# A minibinder against an actinomycete glutaredoxin family protein

The surface covered by this binder, on a glutaredoxin family protein from Actinomycetes, was a patch of loops and helix where tryptophans and a leucine lay among charged side chains.

The target had this sequence: METERNMTGTSVWTERARVVMLGKPGCHLCEEAWSVITRVTDELGVDRAERSLDEVSEAEREEYWDKIPVTFVDGRRHDFWRVSEERLRSALSS

The 80-residue binder began as: SVYESLLRLARRNPPMLPHAEKAVREFEKAAREHDERAFQRAVQEFHSALKQNAGKLSKRVRDQFYSAAHDVIAHFVMNQ

Predicted structure:
């Protein structure tokens, strides 16, 4: 029931790939963010993964519902709603 | 419209109606002014009201409010 937390204090599923996007089906913002994420991760040769609000705990849904899509980089919350190519590329270069 | 969908849901759930009416006024103002910070504050206030009234609503109705609010958020963000 309780969400398993990683060393950065976020949920363990946020480390499934270097870039993880939390979204939901039918979300236009999520489609736009995913397009940017795909482009940047392909360019840099790093992995990416998706997670749905339908797959997370009730506590996680309450934490993130108003912020989707939420992008995590290396298990840390990076951006919400939108993703900038420049900011994402910079975060992945560390 | 995304606002009318939220208001229709609130009319069926009276404890939420004044909060939804206030929220829609603030959402529309923030949208007109392109004021993302004001929009985020209005979302947080609506969410607080939803949590305050959670005991008067079924889980299904609470989920409907979350879904309707998310549609409002998406509309705001896409029209900036």
């Amino acid at each position: 029931m309780e969400t398993e937390r990683n060393m950065t204090g976020t949920s363990v599923w946020t480390e499934r790939a270097r870039v993880v996007m939390l979204g939901k089906p039918g979300c236009h913002l999520c489609e736009e963010a995913w397009s940017v994420i795909t482009r940047v991760t392909d360019e840099l040769g790093v992995d990416r993964a998706e997670r749905s609000l339908d797959e997370v705990s009730e506590a996680e849904r309450e934490e993130y519902w108003d912020k989707i899509p939420v992008t995590f980089v290396d298990g840390r919350r990076h951006d919400f709603w939108r993703v900038s190519e420049e900011r994402l590329r910079s975060a992945l270069s560390s | 419209s995304v606002y009318e969908s939220l208001l229709r849901l609130a009319r069926r759930n009276p404890p939420m109606l004044p909060h939804a009416e206030k929220a829609v006024r603030e959402f529309e103002k923030a949208a007109r002014e392109h004021d993302e910070r004001a929009f985020q504050r209005a979302v947080q206030e609506f969410h607080s009201a939803l949590k305050q009234n959670a005991g008067k609503l079924s889980k299904r109705v609470r989920d409907q409010f979350y879904s309707a609010a998310h549609d409002v958020i998406a509309h705001f963000v896409m029209n900036q």

Every structure and binding verdict here was predicted by computer, and none was measured.

At the start, the binder's third and fourth helices lay across target Trp65 and Trp81, with the fourth extending to target His28 and Leu29. Each round made one or two swaps in the running best, initially the starting design.

1. In simulations of the complex, H70D with I73Y was predicted to bind far less favorably than the starting design. On the fourth helix, binder His70 had rested against target Lys24 and Ile68, and binder Ile73 against target Trp65, Asp66 and Trp81. The variant could not be placed reliably, so whether the new charge or the bulkier ring was responsible remained open. Both swaps were dropped.

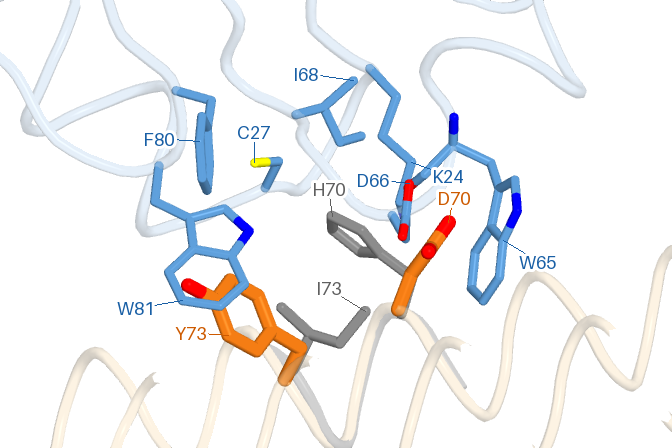
H70D and I73Y overlaid on the earlier pose near target Lys24, Trp65, Ile68 and Trp81, with old side chains gray, new ones orange and target residues blue. Throughout, dashed lines are the polar contacts of just the one model drawn; the discussion ignores those that don't recur across predictions.

2. The model suggested that L6F with A74E left predicted affinity far higher than before. Binder position 6, in the first helix, made no lasting target contact with either side chain. On the fourth helix, Ala74 had touched only target Leu29, whereas Glu74 also reached target Cys27 and His28 and hydrogen-bonded to the backbone of His28 and Leu29. Binder His70 gained a hydrogen bond to the target's Ile68 backbone. Carboxylates suit exposed backbone amides, making glutamate the likelier contributor, though it was not tested alone. Both swaps were carried forward.

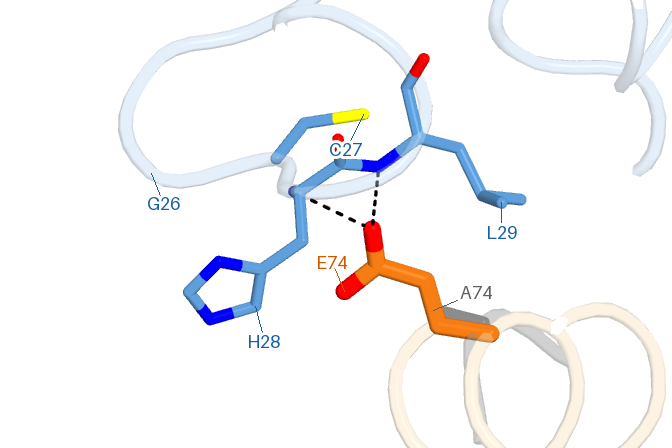
A74E beside target Cys27, His28 and Leu29.

3. When Q40Y was introduced, the predicted verdict for binding was essentially no change. Binder Gln40, on the third helix, had leaned on target Trp81. Tyrosine kept that contact and added hydrogen bonds to target Asp66 and Lys67, but binder Phe39 lost target Trp81 and binder Val43 lost target Asp66. Gains and losses may have cancelled, and the swap was not kept.

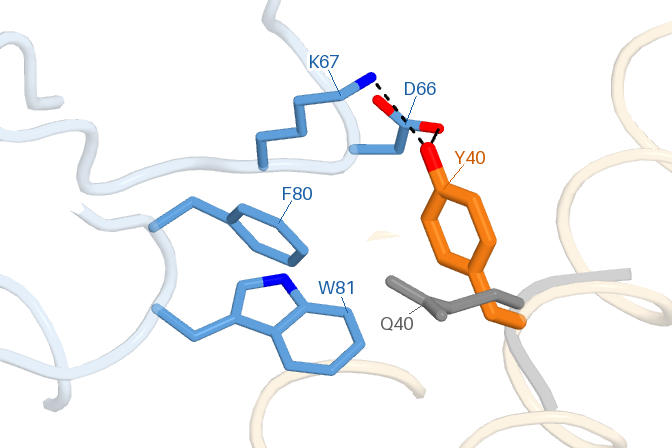
Q40Y near target Asp66, Lys67 and Trp81.

4. In the simulated complex, E36L with E74A was computed to bind far less favorably than the running best. On the binder's third helix, Leu36 still touched target Trp81 but gave up the salt bridge to target Arg82. Binder Ala74 could not hydrogen-bond to the target backbone as glutamate had, and binder His70 lost its backbone bond too. This fitted a role for Glu74 without separating the swaps, and both were discarded.

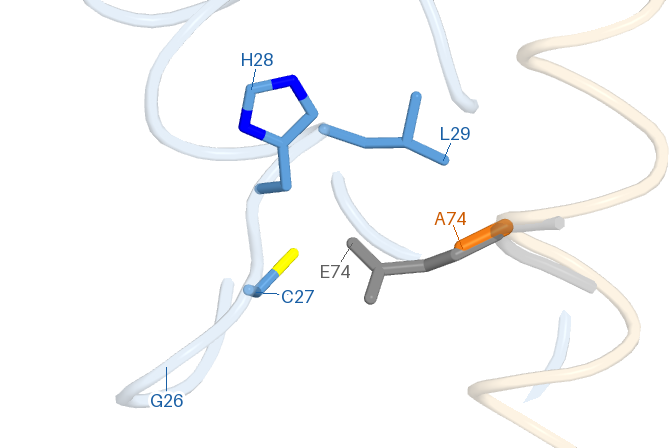
E74A beside target Cys27, His28 and Leu29.

5. Modelling indicated that R25E with M78A left expected affinity about where it was. Binder position 25, in the second helix, had no stable target contact before or after. Shortening Met78, late in the binder's fourth helix, removed its packing against target His28 and Leu29, which apparently mattered little. The running best stood.

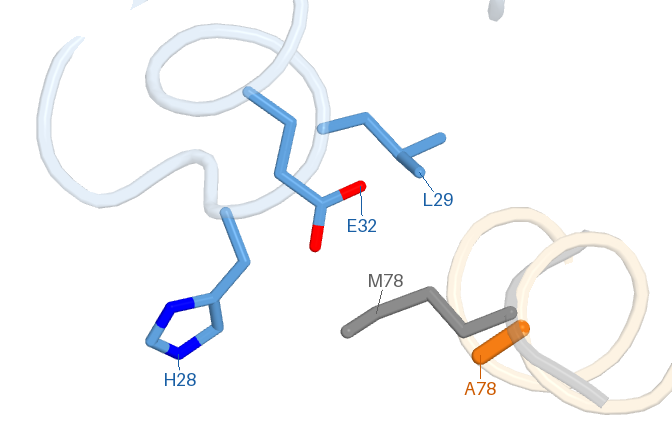
M78A near target His28, Leu29 and Glu32.

6. With H47V, the computed verdict was impaired binding. Binder His47, on the third helix, had hydrogen-bonded to target Glu62 and Trp65. Valine still touched the tryptophan, but its short, nonpolar side chain could not make those bonds, which probably explained the loss. A new salt bridge from binder Lys51 to target Glu62 did not make up for it, and histidine stayed.

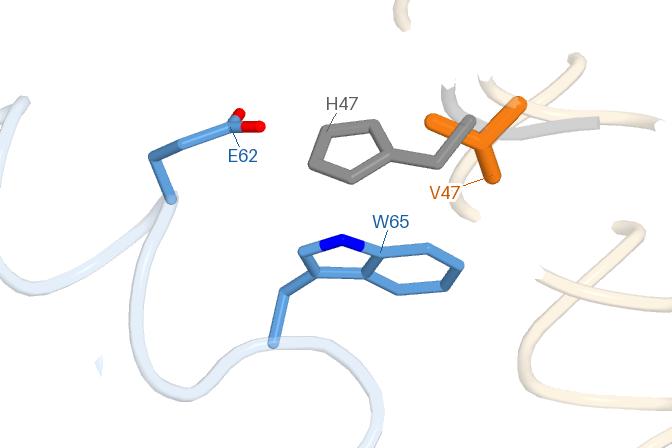
H47V beside target Glu62 and Trp65.

7. In simulations, the Y66R variant was predicted to bind more favorably than the running best. Binder Tyr66, on the fourth helix, had lain against target Trp65 and hydrogen-bonded to target Glu62. Arginine kept the tryptophan contact and formed salt bridges with target Glu58 and Glu62, while binder His47 gained hydrogen bonds to target Asp66 and to the backbone of target Glu62. These gains plausibly outweighed the nearby positive charge of target Arg61 and some lost packing on Trp65 elsewhere. Arg66 joined the running best.

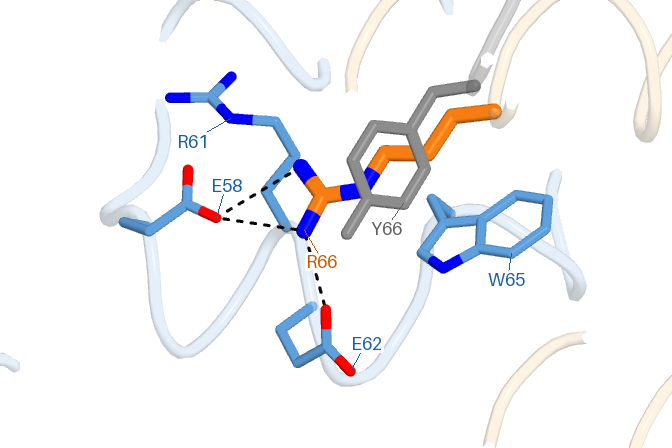
Y66R among target Glu58, Arg61, Glu62 and Trp65.

8. The model suggested that I73R with V77Y left predicted affinity far lower. On the binder's fourth helix, Ile73 had fitted against target Asp66 and Trp81, and Val77 against target Leu29, Trp81 and Arg82. No trustworthy arrangement emerged for the variant. Larger, more polar side chains may have been hard to accommodate on this partly hydrophobic surface, and neither was kept.

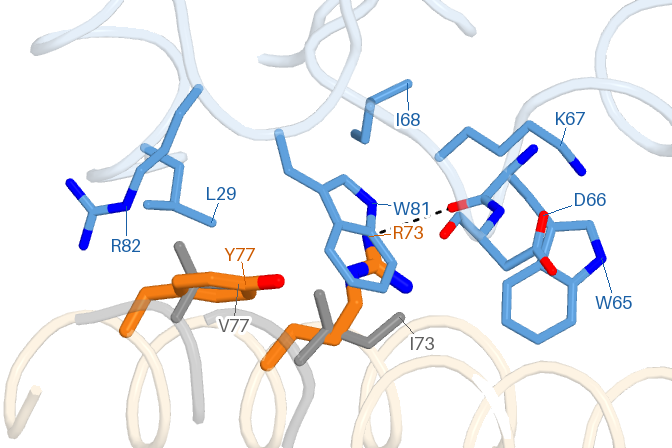
I73R and V77Y with target Leu29, Asp66, Trp81 and Arg82.

9. When H47K and R66Y were introduced together, the prediction was little change in binding. Binder Lys47 traded histidine's hydrogen bonds for a salt bridge to target Asp66 and a bond to the target's Glu63 backbone. Binder Tyr66 lost arginine's salt bridges but hydrogen-bonded to target Glu58. Elsewhere, binder Asp63 paired with target Arg61, and binder Glu36 lost its bridge to target Arg82. The new pairings may have offset the missing arginine, but the variant was not adopted.

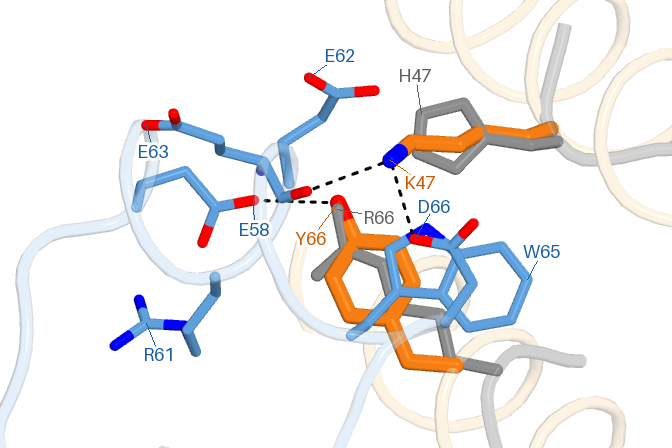
H47K and R66Y near target Glu58, Arg61, Glu63, Trp65 and Asp66.

10. Simulated with the target, S67D with I73Y was predicted to bind far less favorably than the running best. On the fourth helix, binder Ser67 had only grazed target Lys24, while binder Ile73 sat against target Asp66 and Trp81. The variant's placement was too uncertain to read contacts from. Suspicion fell on the tyrosine, shared with round 1, although it had a companion swap each time. Both swaps were set aside.

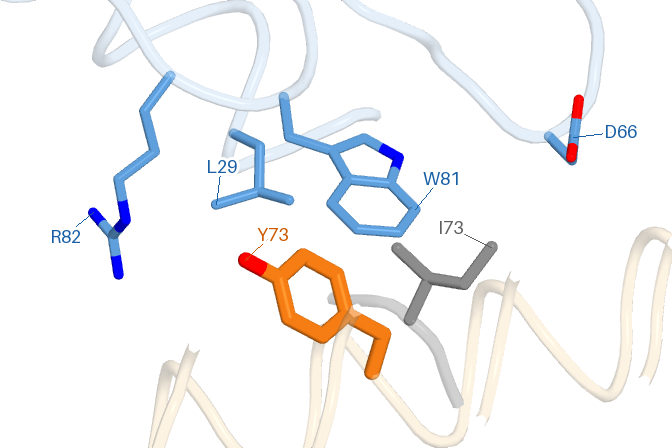
I73Y near target Leu29, Asp66, Trp81 and Arg82.

11. According to the model, L50E left computed affinity roughly where it was. Binder position 50, on the third helix, merely brushed target Trp65 as either leucine or glutamate. Target Glu62 lost its salt bridge with binder Arg66 and some contact with binder His47, but paired with binder Lys51, seemingly an even exchange. Leucine remained.

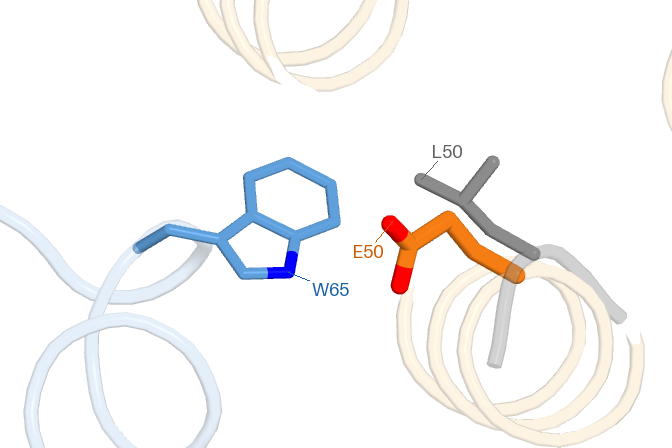
L50E beside target Trp65.

12. Once R66W was introduced, the predicted verdict was weaker binding. The binder's new tryptophan lay against target Arg61, Glu62 and Trp65, but could not form salt bridges with the target's glutamates. Binder His47 also lost some of its hold on target Glu62. Extra aromatic surface appeared a poor substitute for polar contacts here, and arginine was retained.

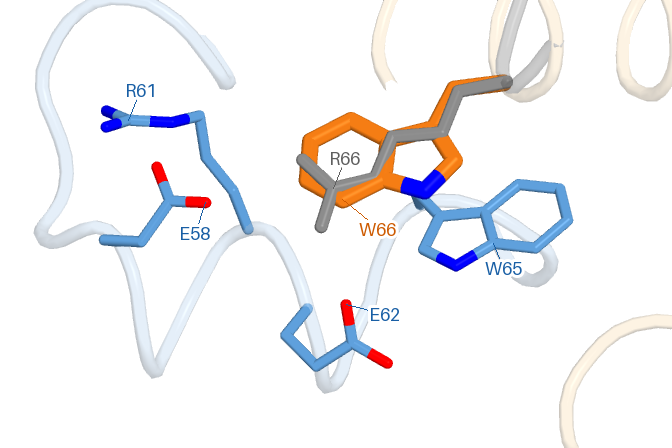
R66W among target Glu58, Arg61, Glu62 and Trp65.

13. In simulations, H47L with H70I was computed to bind far less favorably than the running best. Binder Leu47 still touched target Trp65 and Asp66, but without histidine's hydrogen bonds. Binder Ile70 met target Trp65 instead of Lys24 and Ile68, and the bond to the target backbone vanished. Lost hydrogen bonding was a likely cause, though each position's share was unknown. Both histidines stayed.

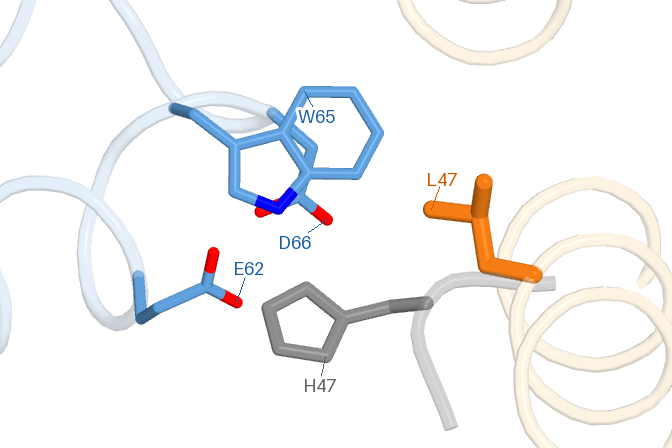
H47L near target Glu62, Trp65 and Asp66.

14. The model suggested that R66D with I73W left expected affinity far lower than before. It gave no dependable complex, so the new contacts were unknown. Aspartate might have repelled target Glu58 and Glu62, arginine's former partners, and tryptophan might have crowded the space that isoleucine filled beside target Trp81. Neither swap went forward.

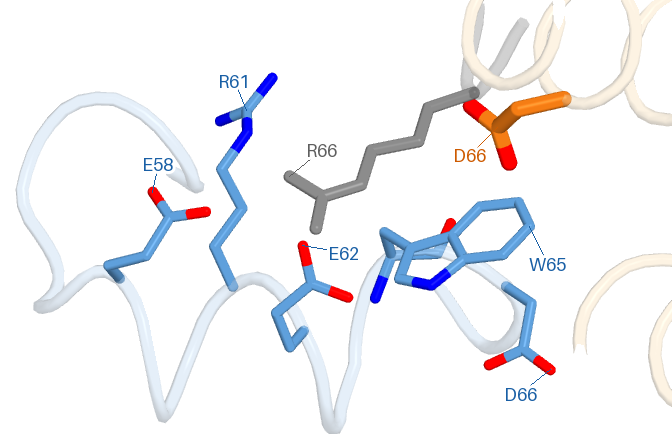
R66D near target Glu58, Arg61, Glu62 and Trp65.

15. With H47K alone, the computed verdict was no appreciable change. Binder Lys47 preserved the packing against target Glu62, Trp65 and Asp66, hydrogen-bonded to the target backbone at Glu62 and Glu63, and formed a salt bridge with target Asp66. Despite lying near target Lys67, it seemed to replace histidine's polar contacts as valine could not. The running best was unchanged.

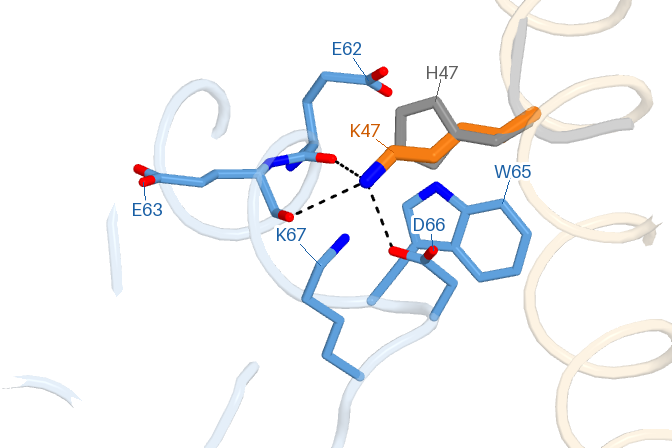
H47K among target Glu62, Glu63, Trp65, Asp66 and Lys67.

16. In the simulated complex, M78A alone was predicted to bind about as favorably as the running best. Alanine again lost methionine's contacts with target His28 and Leu29, and binder Glu74 stopped packing against His28 while keeping its backbone bonds. As round 5 had suggested, this packing looked dispensable, but removing it gained nothing, and methionine stayed.

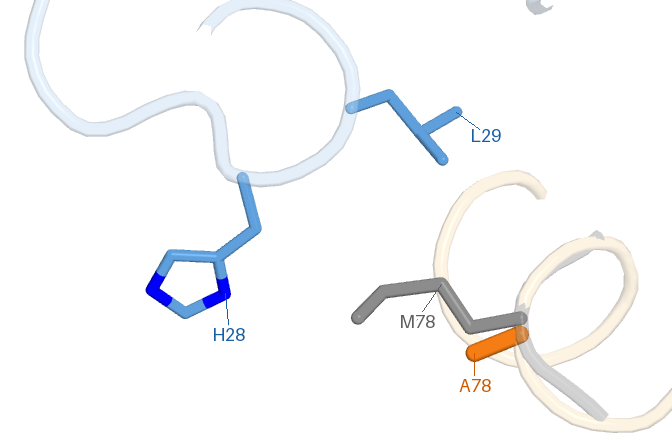
M78A beside target His28 and Leu29.

The best design overall came from round 7. It carried L6F, A74E and Y66R, had a confidently modelled interface, and was predicted to bind far better than the start.

Its sequence was: SVYESFLRLARRNPPMLPHAEKAVREFEKAAREHDERAFQRAVQEFHSALKQNAGKLSKRVRDQFRSAAHDVIEHFVMNQ

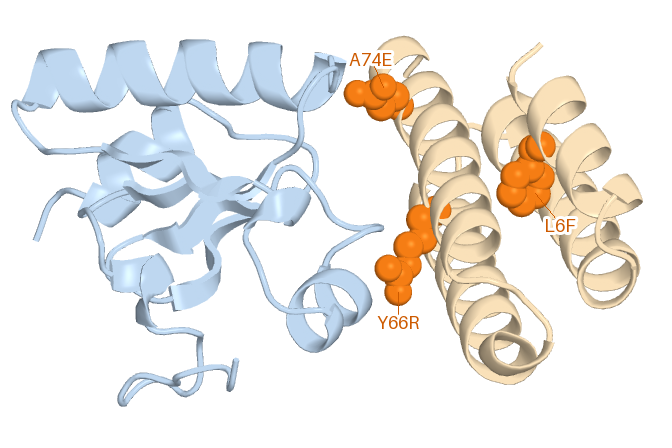
The whole final complex, with the target pale blue, the binder pale orange and the side chains changed by L6F, A74E and Y66R as orange spheres.

Taken together, the predictions favored a binder with a compact hydrophobic center flanked by polar contacts. At that center, binder Ile73 and Val77 covered target Trp81 and Leu29, supported by binder Phe39 on target Trp81 and binder Ala69 on target Trp65. Around it, they favored glutamate at binder position 74 for the target's His28 and Leu29 backbone, and arginine at 66 for target Glu58 and Glu62, although tyrosine did as well alongside binder Lys47. Binder position 47 called for a hydrogen-bonding side chain, histidine or lysine, and binder His70 seemed worth keeping against target Ile68. Binder positions 40, 50 and 78 tolerated the swaps tried.

The predictions disfavored aliphatic residues at binder position 47 and tryptophan at 66. Every variant with a larger residue at 73 also lost its reliable fit, so bulk there looked best avoided, though that evidence always came from paired swaps.